The binder, an antibody Fv, covers a mostly helical surface and its adjoining loops on the B5 domain of the phenylalanine--tRNA ligase beta subunit from Anaeromyxobacter dehalogenans. Acidic and basic side chains lie next to nonpolar ones across this site.

Target sequence: VASPEVRMRWDRPAQVLGMPVSREDARRILLSLGFEERASDGDAVSFGVPSWRVDVSIEEDLVEEIVRTLGYDAIPE

Starting design: VH: QITLKESGPTLVKPTQTLTLTCTFSGFSLNTPGTDVSWIRQPPGKALEWLALIWHKNVKVNNPSLKSRLTVTKDTSKNQVVLTMTNMDPVDTATYYCARTHLTEDDHYWGQGTLVTVSS VL: DIQMTQSPSSLSTSVGDRVTITCRASQGIDSSLAWYQQKPGKAPKLLIYEANKLQSGVASRFSGSGSGTDFTFTISSLQPEDVATYFCQQRYDYPRTFGQGTKLEIK

Structure prediction before any mutation:
């Protein structure tokens, strides 16, 4: 049985955050949290959700993870 | 001071596997937002990005080469290792490792190492 | 993959002249573009990041502008030490890709 998927528009993190978010940054953040990149159609991408993350089911859940991580990882040493 | 240095063989025969080590100082790959990339440049040609490894252990390979590339790290030794299988004379290039940060303006490159692939 | 197309491929001009190099992305990349200078036998040196931000320690005669797909790199008054090849690079999406380069020479 395939794991659940959540589709996210590539522009949504930047729209929510109010500042640019590259696809590189969005990808590597979600991959680092255990999500698996699935199909892409140019404007959006689907991510497979780990079975233990029952709290992630909609686009906004993925965007929240990205925004939270960007704030933390932007702090230099 | 942040520094990076590439090391490994300078001559490799076709079909052999190339292993290059990037040894760095002045930062840790556990530092938030940090990645180390491998880039190559064939003589007289454009730069080609090969792969990166990110502080959260995310690895990304250039899709055109992904089956040939492996990138690993040893954070205790401040090293990143590139392995590239089935070398061919077209892979002759100067290989660089470089450090970037997610939002910082600083980019640091090693001096590069020329790897020649010939019989 | 996002293709980066630079123009011109080579340029020969005089000390003191204004130099303009352009880079076009095959899709929108916001401002995720860098400009590098590379002298023979040396590693590339970052000059401009995020399309228009000057790297620390880089001379103010260098500048960048643009967003989306069309980007411009400018040297306001060419100096002899500026002879080099210049590259753009997008950092918007994987794989990171470079323009083919612009070789700058002095007449």
């Amino acid at each position: 049985v395939a794991s659940p998927e959540v589709r996210m528009r590539w522009d949504r993190p930047a729209q929510v955050l109010g500042m640019p978010v590259s696809r590189e940054d969005a990808r590597r953040i979600l991959l680092s949290l255990g999500f698996e990149e699935r199909a892409s159609d140019g404007d959006a991408v689907s991510f497979g959700v780990p079975s233990w993350r029952v709290d992630v089911s909609i686009e906004e859940d993925l965007v929240e993870e990205i925004v939270r991580t960007l704030g933390y990882d932007a702090i230099p040493e | 001071q942040i520094t990076l240095k590439e090391s490994g063989p300078t001559l490799v025969k076709p079909t052999q596997t190339l292993t290059l080590t990037c040894t760095f100082s002045g930062f840790s790959l556990n530092t938030p937002g940090t990645d180390v990339s491998w880039i190559r440049q064939p003589p007289g040609k454009a730069l080609e990005w090969l792969a990166l490894i990110w502080h959260k252990n995310v690895k990304v390979n250039n899709p055109s080469l992904k089956s040939r590339l492996t990138v690993t790290k040893d954070t205790s030794k401040n090293q990143v290792v590139l392995t590239m299988t089935n070398m061919d004379p077209v892979d002759t290039a100067t290989y660089y490792c470089a450090r970037t940060h997610l939002t910082e303006d600083d980019h640091y490159w090693g001096q590069g190492t020329l790897v020649t692939v010939s019989s | 993959d996002i293709q980066m197309t630079q123009s011109p491929s080579s340029l020969s001009t005089s000390v003191g002249d204004r130099v303009t190099i352009t880079c076009r992305a095959s899709q929108g990349i916001d401002s995720s573009l860098a400009w590098y200078q590379q002298k023979p036998g040396k590693a590339p040196k970052l000059l401009i990041y995020e399309a228009n931000k000057l790297q620390s320690g880089v001379a103010s005669r260098f500048s960048g502008s643009g967003s989306g797909t069309d980007f411009t790199f400018t040297i306001s008054s060419l100096q002899p030490e500026d002879v080099a090849t210049y590259f753009c690079q997008q950092r918007y999406d994987y794989p990171r890709t470079f323009g083919q380069g612009t070789k700058l020479e002095i007449k």

All structures and binding changes described here come from computation rather than experiment. Binder residues carry H: for the heavy chain or L: for the light chain, and target residues have no prefix. Numbering is sequential along each chain.

The first candidate changes H:Val58 to Tyr and L:Asp93 to Tyr, and the predicted result is a large loss of binding relative to the starting design. H:Val58, in CDR-H2, originally rests against Arg28, Leu31 and Ser32, while L:Asp93, in CDR-L3, contacts Arg23 and forms a salt bridge with Arg27. The variant cannot be placed reliably on the target. Crowding and the lost charge are both plausible causes, and the start remains the working design.

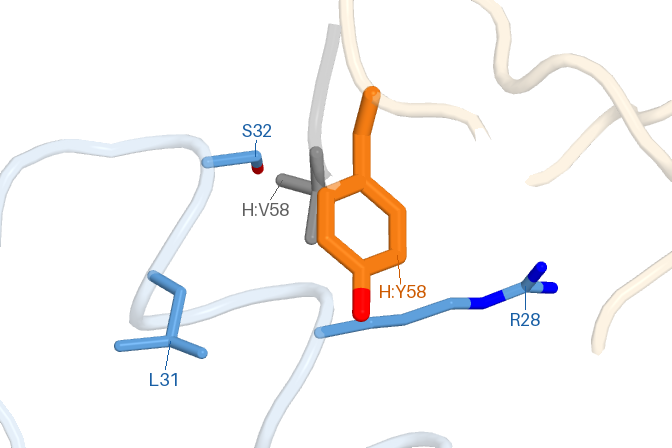
H:Val58 to Tyr beside Arg28, Leu31 and Ser32, with the old side chain gray, the new one orange and target residues blue. Throughout, dashed lines are the polar contacts of just the one model drawn; a bond that most other predictions lack is treated as absent in the text.

Changing H:Thr103 to Gly and L:Tyr94 to Ser is expected to leave the binder holding about as tightly as before. In CDR-H3, threonine's packing against Ala74 gives way to a glancing contact with Asp25. In CDR-L3, serine only grazes Glu24 and Arg27, where the tyrosine lay. New packing by H:Leu52 on Arg28 and by H:His101 on Ala74 and Ile75 may compensate. The pair is not adopted.

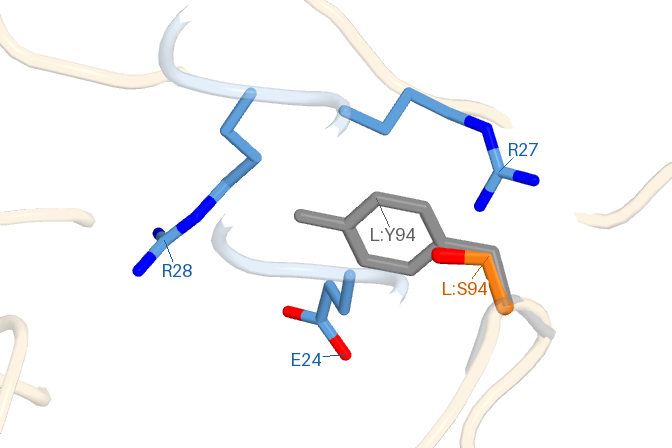
L:Tyr94 to Ser, with Glu24, Arg27 and Arg28.

In CDR-H2 and CDR-L3, H:Trp54 to Thr with L:Tyr94 to His greatly weakens predicted binding. The tryptophan spans Arg28, Ile29 and Ser32, a stretch of helix that threonine is probably too small to cover. Histidine also replaces the ring lying against Glu24 and Arg27. No dependable structure emerges, the two effects cannot be separated, and neither substitution is kept.

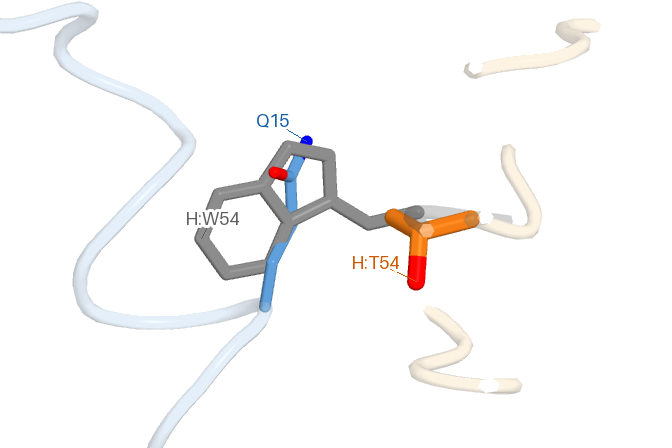
H:Trp54 to Thr, with Gln15 shown and the old binder superimposed on the new pose.

For H:Thr103 to Leu alone, the computed result is a large loss against the working design. Threonine sits against Ala74, whereas the leucine variant has no trustworthy placement. Since glycine is tolerated here in the second candidate, the position may lack room for a larger side chain.

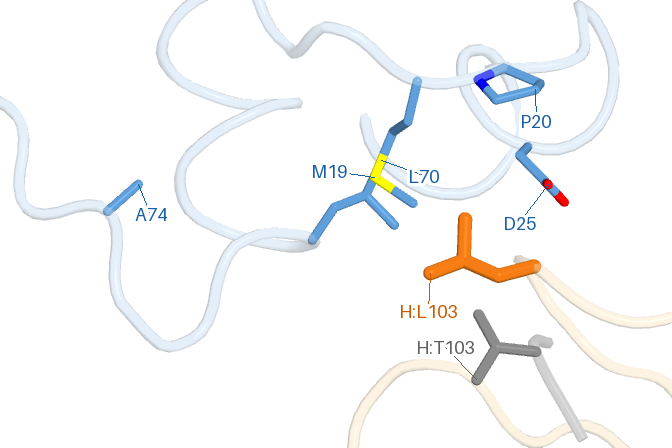
H:Thr103 to Leu among Met19, Pro20, Asp25, Leu70 and Ala74.

Together, H:His101 to Arg and H:Thr103 to Pro make the modelled binder hold less tightly. Beforehand, the histidine brushes Asp73 and the threonine meets Ala74; the new contacts are uncertain. Proline restricts the backbone and could distort CDR-H3, although this candidate does not isolate it. The working design stands.

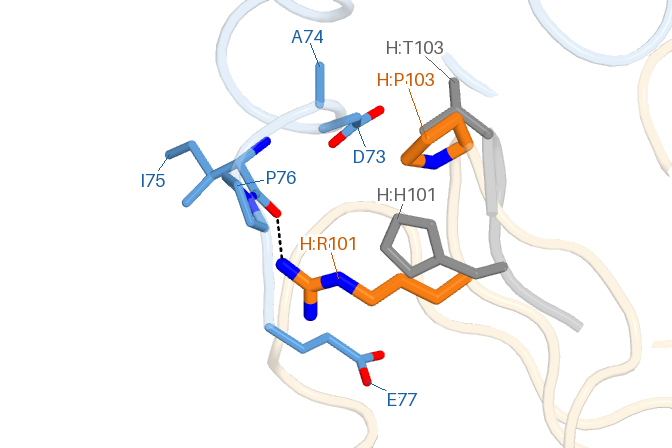
H:His101 to Arg and H:Thr103 to Pro beside the target segment from Asp73 to Glu77.

In the light chain, L:Ser32 to Ile with L:Tyr94 to Ser greatly strengthens predicted binding. L:Ser32, in CDR-L1, scarcely reaches Ser22, whereas isoleucine lays its nonpolar side chain against both Pro20 and Ser22. L:Ser94 trades the tyrosine's packing for a hydrogen bond to Glu24, and H:Thr103 loosens from Ala74. The same serine brings no gain in the second candidate, which hints that the isoleucine matters more, but neither is tested alone. This candidate becomes the working design.

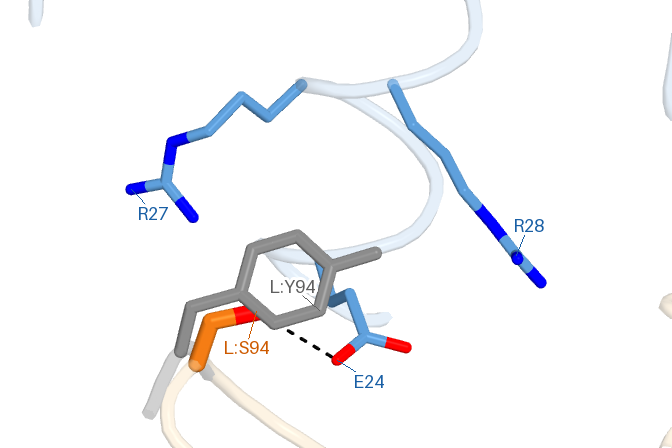
L:Tyr94 to Ser near Glu24, Arg27 and Arg28.

The next candidate combines H:Thr100 to Gly, H:Thr103 to Gly and L:Asp30 to Ser, and the prediction is a gain over the working design. H:Gly103 makes a backbone hydrogen bond to Asp25, replacing threonine's faint contacts with Leu70, Asp73 and Ala74. Neither residue at H:100 engages the target steadily, and L:Ser30 just reaches Pro20, where the aspartate had no lasting contact.

Elsewhere, H:His101 gains a hydrogen bond to the Asp73 backbone, H:Leu102 reaches Ile29, and L:Ile32 adds Val21. The glycines may let CDR-H3 settle closer to the target, though individual contributions are unresolved. All three substitutions are carried forward.

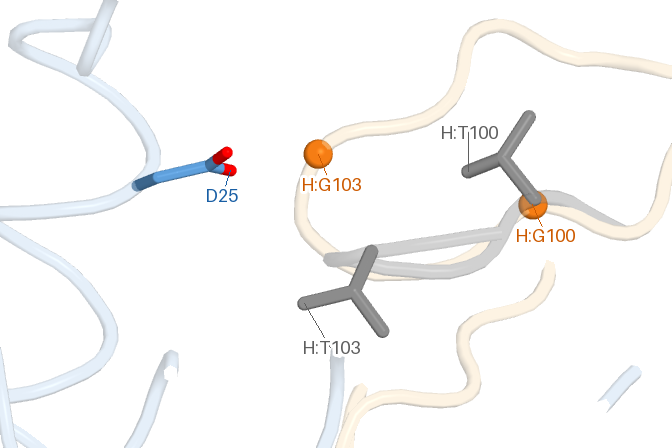
H:Thr103 to Gly and H:Thr100 to Gly, with Asp25 shown and the old binder overlaid on the new pose.

On its own, H:Leu102 to Ile is predicted to make the binder hold more tightly. This CDR-H3 residue keeps its contacts with Asp25, Arg28, Ile29 and Leu70 and extends them to Asp73 and Ala74, while H:Lys56 gains a salt bridge to Asp73. The two side chains are isomers, so the benefit probably comes from shape, with branching nearer the backbone fitting better between the target's helices. The substitution joins the working design.

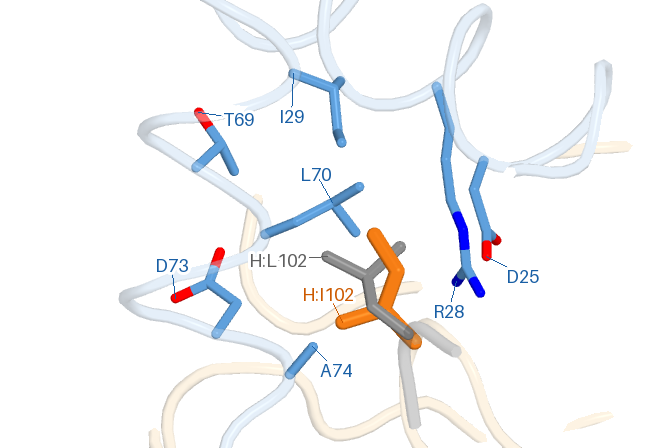
H:Leu102 to Ile among Asp25, Arg28, Ile29, Leu70, Asp73 and Ala74.

Across the heavy-chain loops, H:Pro32 to Arg, H:Leu52 to Glu and H:Gly103 to Asn sharply weaken computed binding. Where proline only skims Asp73, arginine forms a salt bridge and also bonds to the Tyr72 backbone. H:Glu52 turns leucine's marginal contacts into a salt bridge with Arg28, but sits near the like-charged Glu24. H:Asn103 bonds to the Leu70 backbone in place of glycine's bond to Asp25.

Meanwhile, H:Lys56 and H:His101 lose their polar links to Asp73, and H:Ile102 leaves Arg28. The new interactions apparently fail to repay those displaced, and the candidate is set aside.

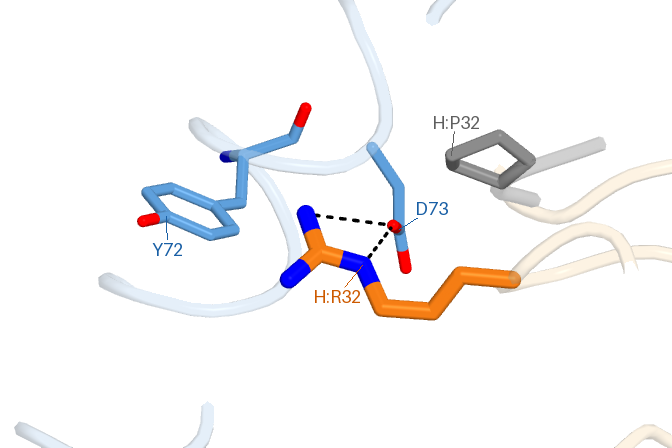
H:Pro32 to Arg, with Tyr72 and Asp73.

With H:Asp35 to Gln and H:Ile102 to Lys, the modelled result is a large loss relative to the working design. Neutral glutamine gives up the CDR-H1 salt bridge to Arg28. Lysine bonds to the backbone from Asp73 to Ile75 but abandons Asp25, Arg28, Ile29 and Leu70. The polar links from H:Lys56, H:His101 and H:Gly103 also disappear. Either the missing charge pair or the lost nonpolar packing could be responsible, and neither substitution is retained.

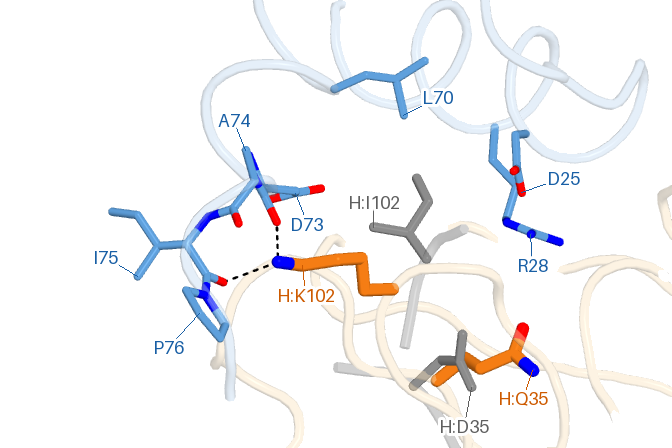
H:Ile102 to Lys and H:Asp35 to Gln, with Asp25, Arg28, Leu70 and Asp73 through Pro76.

By itself, H:His101 to Arg leaves the expected grip on the target about the same. Arginine preserves the hydrogen bond to the Asp73 backbone without histidine's packing against Asp73 and Ala74, suggesting that this packing is dispensable. The result also points toward proline as the liability in the fifth candidate, albeit in a different background. Histidine stays.

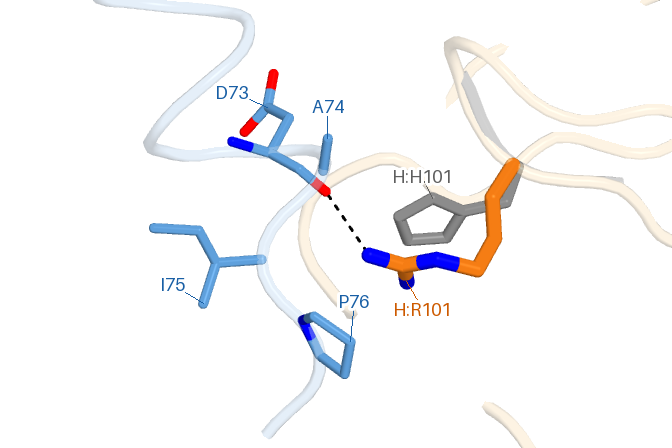
H:His101 to Arg beside Asp73, Ala74, Ile75 and Pro76.

In CDR-H3 and CDR-L1, H:His101 to Arg with L:Ile32 to His greatly reduces predicted binding. L:His32 still covers Pro20, Val21 and Ser22 and adds a hydrogen bond to the Ser22 backbone. H:Arg101 leaves Asp73 to pair with Glu77, which the acidic H:Asp106 also approaches. The links from H:Lys56 to Asp73, H:Ile102 to Arg28 and H:Gly103 to Asp25 are lost. Because the arginine alone makes little difference, L:His32 is implicated, by itself or in combination, perhaps through a shift in how the Fv sits. The working design is unchanged.

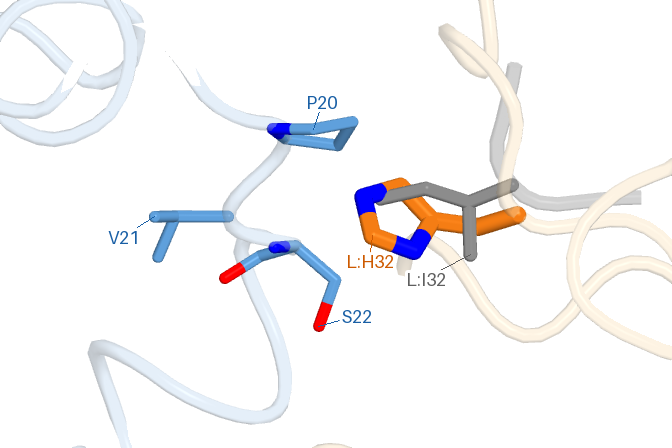
L:Ile32 to His, with Pro20, Val21 and Ser22.

For the candidate carrying H:Pro32 to Thr, H:Trp54 to Phe and L:Tyr92 to Glu, the computed outcome is a large loss. The binder adopts a different pose. H:Thr32 meets Ile58 rather than Asp73, and H:Phe54 lies against Val16, Val63, Glu64 and Val67 instead of the Arg28 helix. L:Glu92 pairs with the Met19 backbone, replacing tyrosine's packing and its backbone bonds to Arg23 and Glu24. These contacts do not reveal which substitution drives the move, and none is kept.

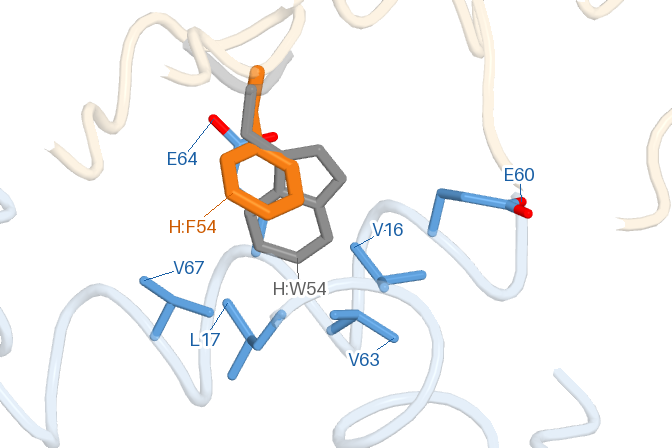
H:Trp54 to Phe with Val16, Val63, Glu64 and Val67, the old binder superimposed on the new pose.

Combining H:Val58 to Thr, H:Ile102 to Phe and L:Ser30 to Ile is predicted to make the binder hold far less tightly. The more polar H:Thr58 loses Leu31 and only grazes Arg28 and Ser32. H:Phe102 contacts the same residues as isoleucine, L:Ile30 settles against Pro20, and H:Asp35 adds packing on Arg28. However, Asp25 loses its bonds to H:Gly103 and L:Arg91, and L:Ile32 slips off Val21. The bulkier ring may displace its neighbors, though the thinner packing at H:58 could matter as much. The candidate is not adopted.

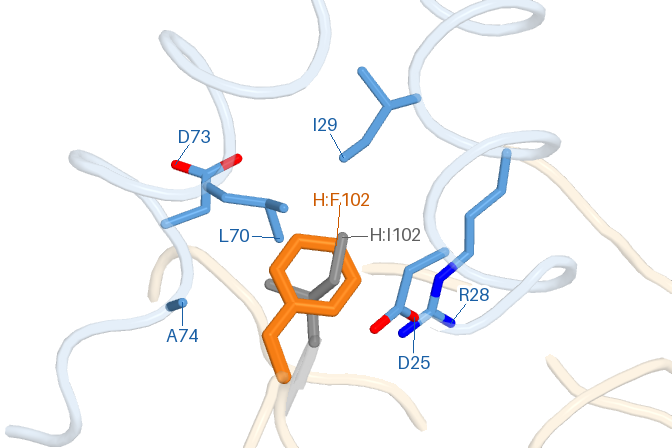
H:Ile102 to Phe among Asp25, Arg28, Ile29, Leu70, Asp73 and Ala74.

The best design overall is the eighth candidate, with a confidently modelled interface and far better predicted binding than the start. It carries H:Thr100 to Gly, H:Leu102 to Ile, H:Thr103 to Gly, L:Asp30 to Ser, L:Ser32 to Ile and L:Tyr94 to Ser.

Final design: VH: QITLKESGPTLVKPTQTLTLTCTFSGFSLNTPGTDVSWIRQPPGKALEWLALIWHKNVKVNNPSLKSRLTVTKDTSKNQVVLTMTNMDPVDTATYYCARGHIGEDDHYWGQGTLVTVSS VL: DIQMTQSPSSLSTSVGDRVTITCRASQGISSILAWYQQKPGKAPKLLIYEANKLQSGVASRFSGSGSGTDFTFTISSLQPEDVATYFCQQRYDSPRTFGQGTKLEIK

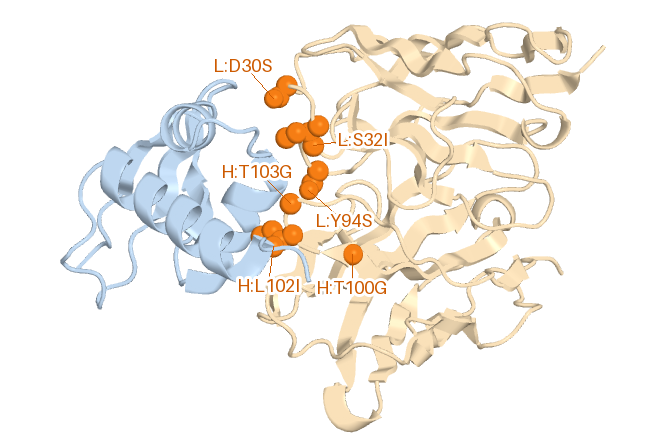
The whole final complex, with the target pale blue, the binder pale orange and side chains that differ from the start as orange spheres.

Against this target, the predictions favor closely fitted nonpolar side chains: isoleucine at H:102 against Ile29 and Leu70, isoleucine at L:32 on the loop from Pro20 to Ser22, and H:Trp54 and H:Val58 along the Arg28 helix. They also favor designs with small residues nearby, namely glycine at H:103 bonding to Asp25 and serine at L:94 bonding to Glu24. Histidine or arginine serves at H:101, and L:Tyr92 pairs with the target backbone. Complementary charges complete the interface, with H:Asp35 at Arg28, H:Lys56 at Asp73, L:Arg91 at Asp25, L:Asp93 at Arg27 and L:Arg96 at Glu24.

The clearest thing to avoid is bulk at H:103. Combined substitutions also argue against lysine or phenylalanine at H:102, histidine at L:32, replacement of H:Trp54 or H:Val58, and new contacts that come at the expense of the existing bonds to Asp25 and Asp73.